# Side-chain edits to a minibinder against coenzyme Q-binding protein COQ10

The binder covers a largely hydrophobic surface of coenzyme Q-binding protein COQ10 from Gammaproteobacteria. This surface comprises a leucine-rich helix and the neighboring strands and loops, which contribute valine, isoleucine and phenylalanine side chains. Lysine and glutamate residues add charge to the site.

Target sequence: MTTHSIERMLPYHPEFIFDLVADVESYPDFLPFWRQARIHARDGNIYYTDQEIGVGIVQERFRTKTTLNYPTAIHVISSEGFFRGLYMRWGFEPAPGGGCRVKFTQSWKLRSFLKQQLLGLLIVENSHTVMNAFERRAHELYSTCGIQHDHPVPHY

Starting sequence of the 78-residue minibinder: PERDIRELRLSPRAARAYRQMVRRVERRFPEAPRRRRAFVALVRELIRRRGGDRFVAIWEAYGRDPTAFGWLLIFKSP

A model of the two together, with the target as the first chain:
Amino acid sequence: MTTHSIERMLPYHPEFIFDLVADVESYPDFLPFWRQARIHARDGNIYYTDQEIGVGIVQERFRTKTTLNYPTAIHVISSEGFFRGLYMRWGFEPAPGGGCRVKFTQSWKLRSFLKQQLLGLLIVENSHTVMNAFERRAHELYSTCGIQHDHPVPHY
Amino acid sequence: PERDIRELRLSPRAARAYRQMVRRVERRFPEAPRRRRAFVALVRELIRRRGGDRFVAIWEAYGRDPTAFGWLLIFKSP
Repeated sequence: MTTHSIERMLPYHPEFIFDLVADVESYPDFLPFWRQARIHARDGNIYYTDQEIGVGIVQERFRTKTTLNYPTAIHVISSEGFFRGLYMRWGFEPAPGGGCRVKFTQSWKLRSFLKQQLLGLLIVENSHTVMNAFERRAHELYSTCGIQHDHPVPHY
Repeated sequence: PERDIRELRLSPRAARAYRQMVRRVERRFPEAPRRRRAFVALVRELIRRRGGDRFVAIWEAYGRDPTAFGWLLIFKSP
């Protein structure tokens, strides 16, 4: 099992960042490697997804169970497909002076010892890449809509 | 890397790509020798199972960024 956590302070209300992360069907628009993400079932605060990631001609499909604890946490578990044994947690806390402390934790269990060692090299940069992409997306959405955190987002 | 080139019977093109791969992995991850060895071992597995030509194709497409190449090894290696 390889586990990595990072934190970042973003200048947006926790609810705004939570909604951005929860909108999994938008991931192909801004996350590297995401090709498709679709919610195929919902049950209360849980949704189930089919997702596809790829690099060039290489692609992998996986399914997730995502639990939404609005506005403080999102838990993602994959027990089927390529990412069997993947767990992710997002935490969103109000920050002093406004904004949000965003915590992103990834835990990966791979079948191969060699792959588990390689993951130890890659997971740190991946966590930063994911966080950077969400930060850029948050800036884009906020400035495009001109929305302050205290106002409803018409589309988001 | 010369022992691996002989044992895998790599063509001259695949051998050049393999040496370049080893060098770039060493530069990118200088303080993680155990994990670098795992990286290179997964490349050897790719070559054994898919051939040197397949390795060259993937390396030429993604090898400028060892991180992206590493993710491909995780996805496509057994």

The structures and all effects on binding come from a prediction model, so they are plausible estimates and have not been measured. Each candidate is made from the incumbent, the best design up to that point, and is compared with it. Edited positions always belong to the binder, and target residues are identified as such.

## L72W and S77F

Leu72, in binder helix 5, has no stable contact with the target, while Ser77, in the following loop, forms a backbone hydrogen bond with target Lys115. Replacing them with tryptophan and phenylalanine is strongly favored by the calculation, and the candidate becomes the incumbent.

Trp72 also lacks a consistent partner, and Phe77 keeps the backbone bond. Elsewhere, binder Phe39 gains target Leu121, binder Ile74 trades packing against target Leu122 for Lys115, and binder Trp71 loses target Asn126. These shifts do not readily explain so large a gain, and neither edit can be credited alone.

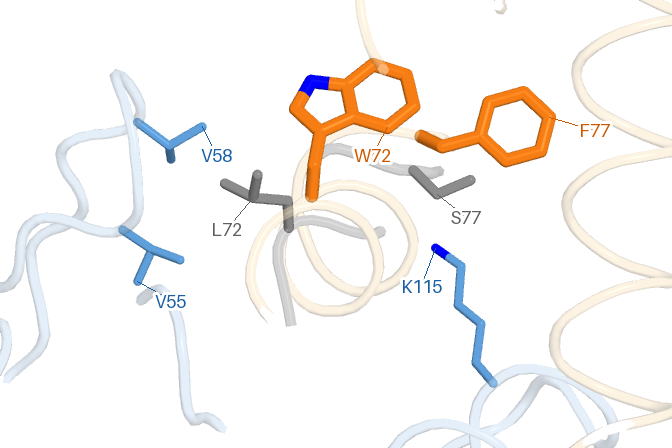
S77F and L72W, with old side chains in gray, new ones in orange, and target Val55, Val58 and Lys115 in blue. Each close-up shows one of several predicted models, with close polar atoms joined by dashes; some don't hold up in repeat predictions, and the text doesn't count them.

## L73F

Leu73 in helix 5 rests against target Leu118. The calculation favors phenylalanine here, and the edit is carried forward.

Phe73 keeps that contact and forms a backbone hydrogen bond with target Lys115, which binder Ile74 gives up. Ile74 now reaches target Phe82, and binder Phe75 adds target Val58 and Glu60. The larger ring may seat the helix so that its neighbors fit more closely.

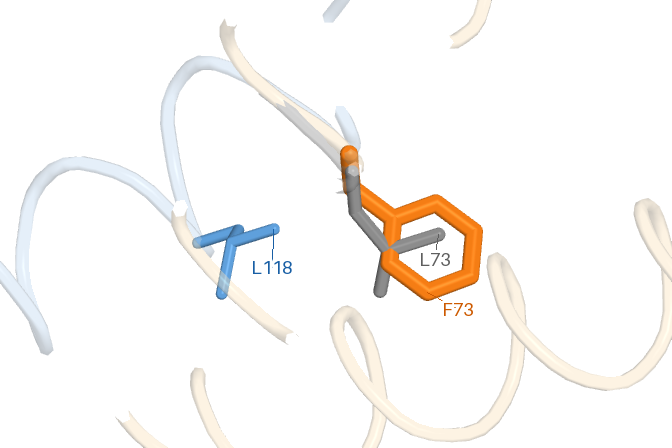
L73F beside target Leu118.

## R35Q and R37A

Both edits remove a positive charge from helix 3, where Arg35 lies along target Gln117, Gly120 and Leu121 and Arg37 has no lasting target partner. The pair is disfavored by the calculation and is not kept.

Gln35 touches the same residues as the arginine, although binder Trp71 loses target Phe83. That loss or the reduced charge could be responsible, and the two edits cannot be separated.

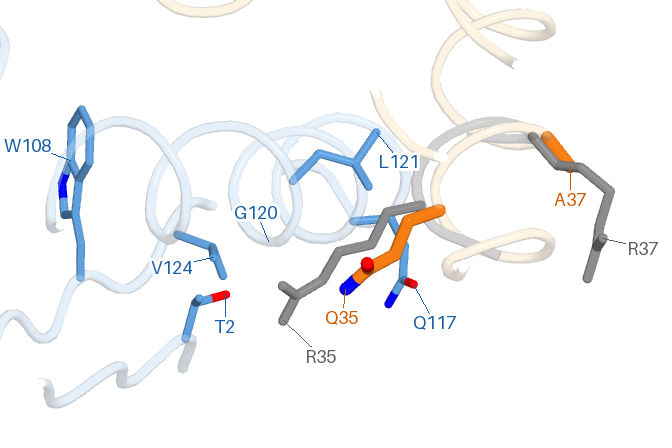
R35Q and R37A, with target residues including Gln117, Gly120 and Leu121.

## R35K and W71L

Lysine replaces Arg35 against the target helix, and leucine replaces Trp71 of helix 5, which spans target Val55, Phe83, Leu119 and Leu122. This candidate is strongly disfavored, so the incumbent stands.

Lys35 retains only target Leu121, and Leu71 only target Leu122. Binder Ala38, Phe39 and Thr67 also lose packing. Leucine is probably too small to bridge the target's strand, loop and helix as the indole ring does, though the lysine may share the cost.

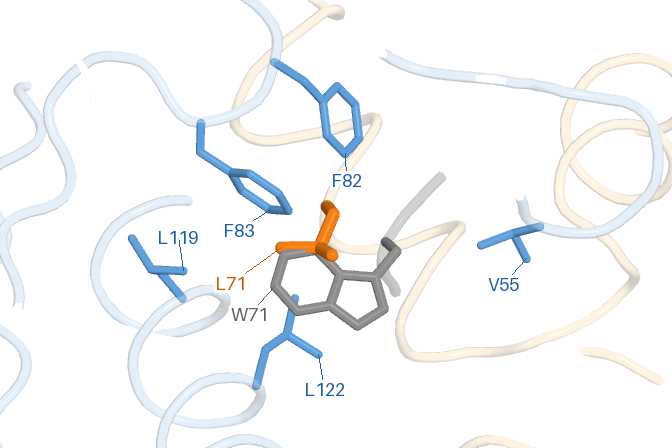
W71L among target Val55, Phe82, Phe83, Leu119 and Leu122.

## F75T

Phe75 in helix 5 contacts target Ile53, Val58, Glu60, Phe82 and Phe83. Threonine is disfavored by the calculation, and phenylalanine stays.

Thr75 reaches only target Phe82. A short, partly polar side chain presumably leaves bare much of the mainly hydrophobic patch that the ring covers, particularly on the strand side.

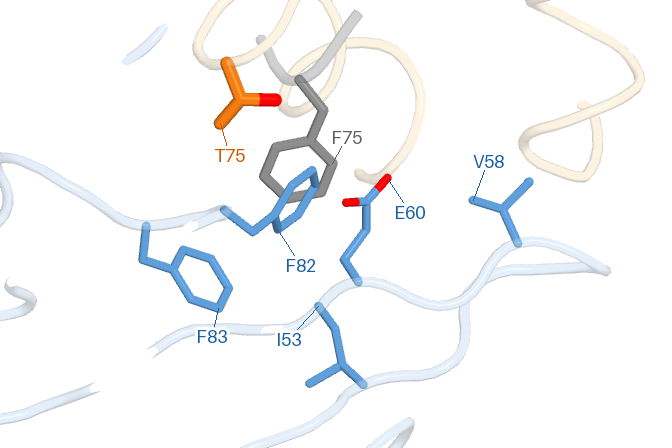
F75T with target Ile53, Val58, Glu60, Phe82 and Phe83.

## F29L

Phe29, in the loop after helix 2, leans on target Leu121 and Glu125. The calculation disfavors the change to leucine, which is dropped.

Leu29 holds target Leu121 but no longer meets Glu125. Because both side chains are hydrophobic, the difference probably lies in the reach and flat face of the ring.

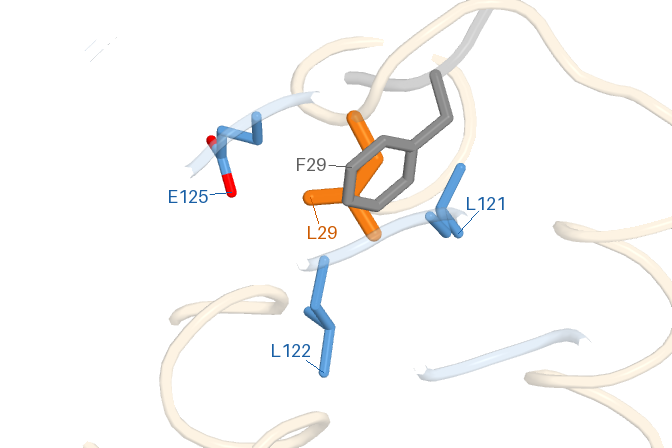
F29L near target Leu121, Leu122 and Glu125.

## R28W and I74Y

Arg28 in helix 2 forms a salt bridge with target Glu125, and Ile74 in helix 5 sits among target Phe82, Lys115, Leu118 and Leu119. With tryptophan and tyrosine in their places, the design is strongly disfavored and is set aside.

The model cannot place this binder reliably, so no new contacts can be assigned. Tryptophan cannot form the salt bridge, and tyrosine brings bulk and a hydroxyl into a mostly nonpolar space. Either could disrupt the interface.

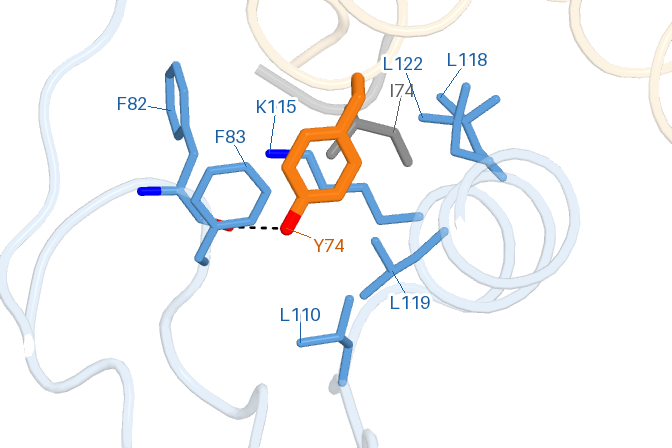
I74Y, with target residues including Phe82, Lys115, Leu118 and Leu119.

## L42F

Leu42 in helix 3 fits against target Leu114, Lys115 and Leu118. Phenylalanine at this position is strongly disfavored by the calculation, and leucine is retained.

Phe42 has the same partners, while binder Ala38 loses target Leu114 and binder Ile74 regains its backbone bond to target Lys115. These modest changes hardly account for the penalty. The ring may be too bulky for close packing of the helices.

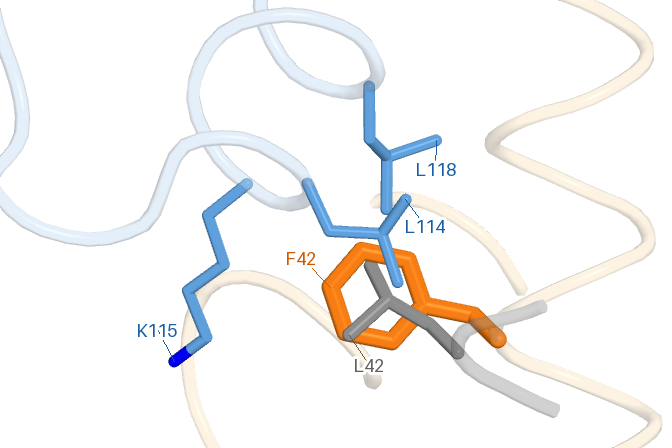
L42F facing target Leu114, Lys115 and Leu118.

## L42K and A68L

Lysine replaces Leu42 beside target Leu114, Lys115 and Leu118, and leucine replaces Ala68 of helix 5, which only grazes target Val55. The calculation strongly disfavors the combination, and neither edit is kept.

No dependable binding arrangement emerges. A positive charge between leucines and next to a target lysine is likely to be costly, but crowding at binder position 68 cannot be excluded.

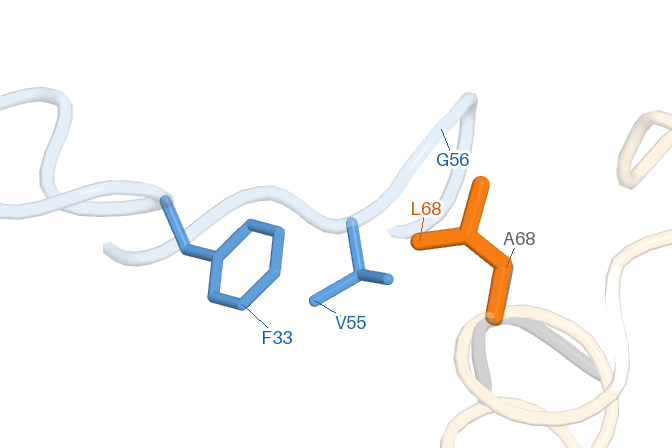
A68L, with the variant overlaid on the earlier design's pose, near target Phe33, Val55 and Gly56.

## R35G and W71L

Glycine removes the Arg35 side chain from target Gln117, Gly120 and Leu121, while leucine again replaces Trp71 in its hydrophobic site. The result is strongly disfavored, leaving the incumbent in place.

Gly35 only brushes target Gln117 and Leu121. Leu71 meets target Phe82, Phe83 and Leu122 but misses Val55 and Leu119. Binder Phe29 and Ala68 gain contacts, yet target Glu125 loses its salt bridge with binder Arg28 and its packing with binder Thr67. Shrinking both side chains seems to loosen the fit along the target helix.

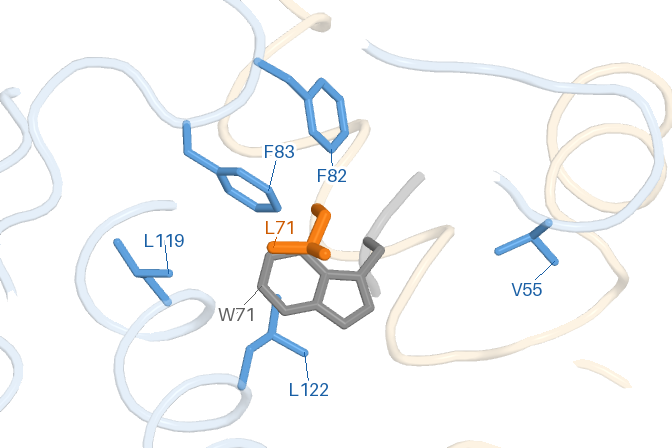
W71L with target Val55, Phe82, Phe83, Leu119 and Leu122.

## R36N

Arg36 in helix 3 makes only glancing contact with target Leu121. The calculation is essentially indifferent to asparagine, and the incumbent is unchanged.

Asn36 has the same marginal contact, suggesting that side-chain length and charge matter little at this peripheral position.

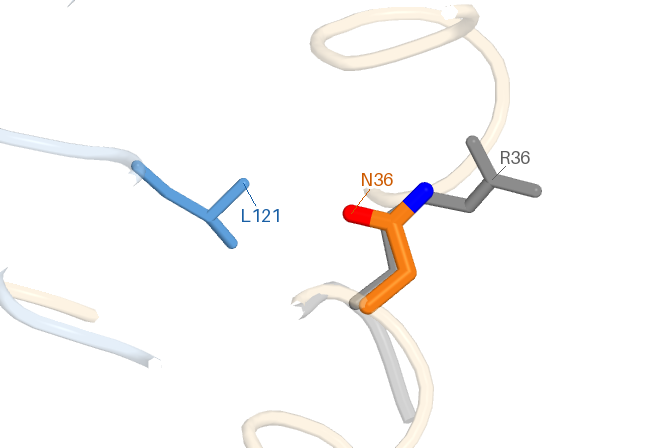
R36N near target Leu121.

## E45D

Glu45 in helix 3 does not consistently touch the target. Shortening it to aspartate is neither favored nor disfavored, and the edit is not adopted.

Asp45 also stays off the interface, although binder Lys76 picks up target Val58. Keeping the charge at a position without a partner would be expected to change little.

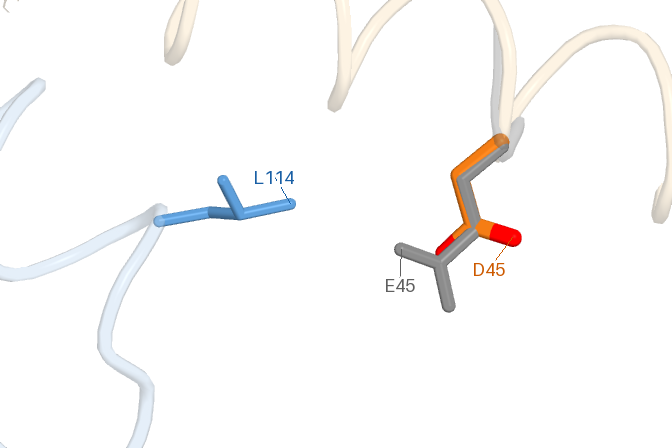
E45D shown with target Leu114.

## R34M

Arg34, also in helix 3, has no regular partner on the target. Methionine comes out about level in the calculation, so arginine remains.

Met34 finds no stable contact either, and binder Lys76 again adds target Val58. The new hydrophobic side chain apparently has no target surface to cover.

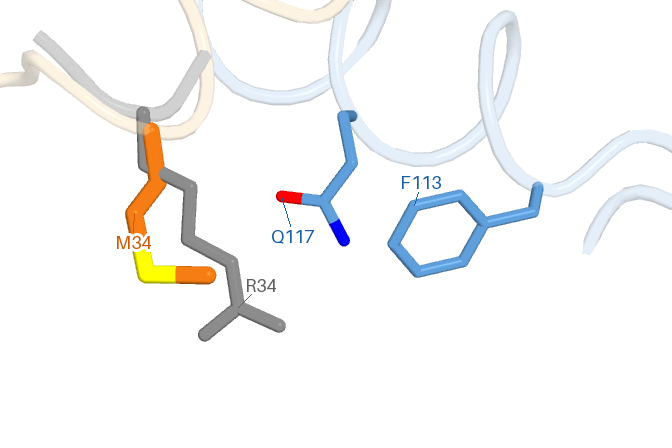
R34M shown with target Phe113 and Gln117.

## W71M

Methionine replaces Trp71, whose ring contacts target Val55, Phe83, Leu119 and Leu122. This single edit is strongly disfavored by the calculation and is discarded.

Met71 merely skims target Ile53 and Leu122, and added packing between binder Arg28 and target Glu125 does not compensate. The site appears to need a broad, rigid side chain as well as hydrophobicity, which agrees with both candidates containing Leu71.

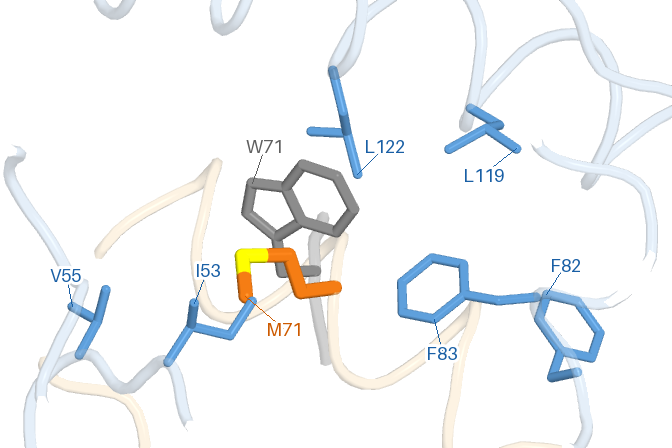
W71M among target Ile53, Val55, Phe82, Phe83, Leu119 and Leu122.

## R35G

Arg35, which runs across target Gln117, Gly120 and Leu121, now becomes glycine with no accompanying edit. The calculation disfavors this candidate, and arginine stays.

Only faint contacts with target Gln117 and Leu121 remain. Binder Phe39, Tyr62 and Phe75 also lose target Leu121, Ile57 and Val58, respectively. Lost packing and glycine's poor helix propensity are both plausible causes. The penalty is smaller than with W71L added, which implies that Leu71 carries its own cost.

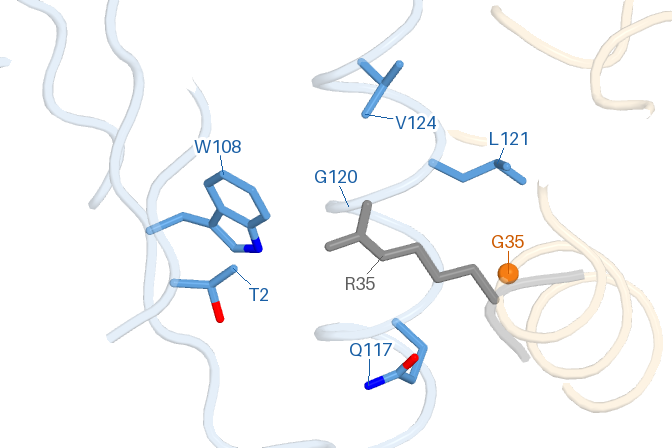
R35G, with target residues including Gln117, Gly120 and Leu121.

## R35L and A61I

Leucine replaces Arg35 against the target helix, and isoleucine replaces Ala61 of helix 4, which lightly touches target Ile57. Together they are strongly disfavored and go no further.

Ile61 makes fuller contact with target Ile57, but Leu35 keeps only target Leu121. Binder Ala38, Phe39 and Leu42 lose target Gln117, Leu121 and Lys115, respectively. Helix 3 appears less well seated, an effect that either edit could produce.

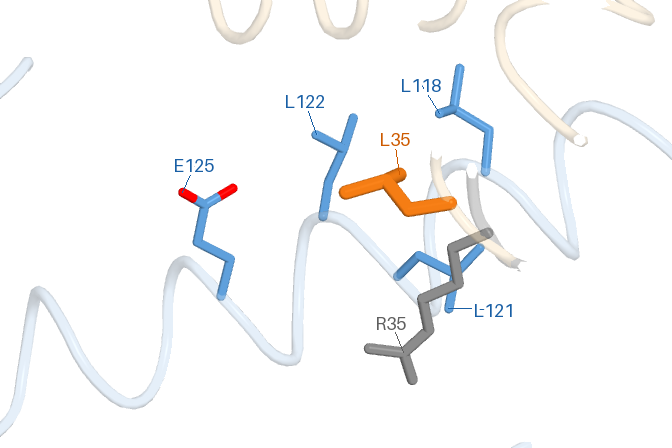
R35L, with the old binder overlaid on the new pose, near target Leu118, Leu121, Leu122 and Glu125.

## Y62N

Tyr62 in helix 4 lies against target Ile57 and Val58. Asparagine is favored by the calculation, and this candidate becomes the incumbent.

Asn62 still touches target Ile57 and now forms a hydrogen bond with its backbone. Binder Ala61 and Trp72 also settle against that isoleucine, and binder Lys76 meets target Val58. The short amide probably satisfies an exposed backbone group in the target loop while letting neighboring side chains approach.

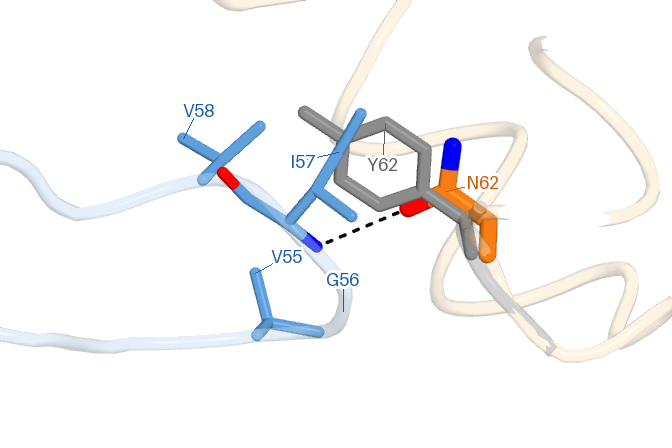
Y62N beside target Val55, Gly56, Ile57 and Val58.

## L42W and W71K

Tryptophan replaces Leu42 against target Leu114, Lys115 and Leu118, and lysine replaces Trp71 against target Val55, Phe83, Leu119 and Leu122. The calculation strongly disfavors the pair, and the incumbent holds.

The predicted placement is too uncertain for contacts to be read. Excess bulk at position 42 and a charge in place of the ring at 71 are both likely liabilities, in line with L42F and W71M.

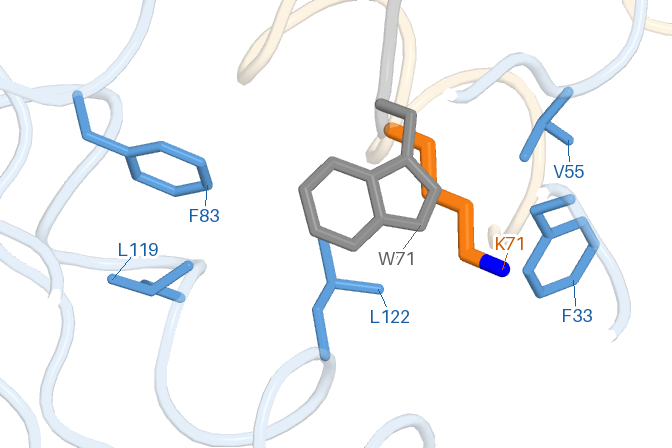
W71K with target Phe33, Val55, Phe83, Leu119 and Leu122.

## A41I

Ala41 in helix 3 contacts target Leu114. Isoleucine makes no appreciable difference to the calculation and is not carried forward.

Ile41 has the same partner, and binder Ala68 gains target Val55. Unlike position 42, this position seems to have room for a larger side chain, though the added bulk brings no predicted benefit.

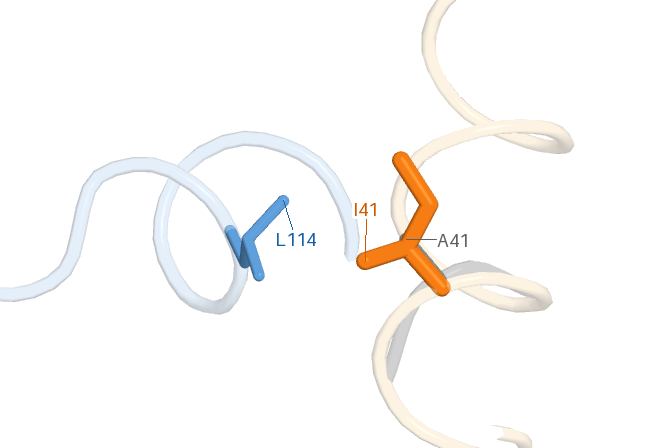
A41I beside target Leu114.

## Y62N, L72W, L73F and S77F combined

The best design of the series carries these four edits. It is strongly favored over the starting design, and its interface is predicted with confidence.

Final sequence: PERDIRELRLSPRAARAYRQMVRRVERRFPEAPRRRRAFVALVRELIRRRGGDRFVAIWEANGRDPTAFGWWFIFKFP

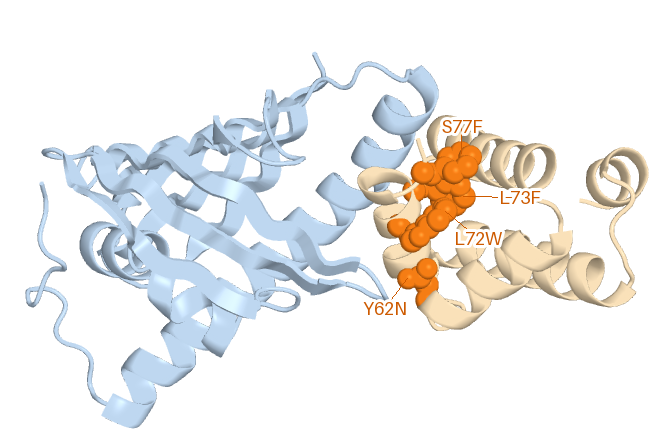
The whole final complex, with the target in pale blue, the binder in pale orange and side chains that differ from the start as orange spheres.

The predictions favor a binder whose helix 5 fills the hydrophobic surface between the target's helix and strands. Trp71 has the clearest role, bridging target Val55, Phe83, Leu119 and Leu122. Phenylalanine is preferred to leucine at binder position 73 and to threonine at 75, with Ile74 packed between them. Binder Trp72 and Phe77 are supported only as a pair.

Along the target helix, the preferred binder side chains are leucine at 42, a long arginine at 35 and an aromatic ring at 29. At position 62, the calculation favors a small amide that can bond to the backbone of target Ile57. The modelled salt bridges from binder Arg28 to target Glu125 and from binder Lys76 to target Glu60 persist, although no candidate isolates their value.

Binder positions 34, 36, 41 and 45 tolerate the edits tried. The predictions argue against shrinking the side chains at 29, 35, 71 or 75 and against enlarging the one at 42. Less certainly, since the evidence comes from paired edits, they also discourage charged or bulky polar groups within the hydrophobic center of the interface.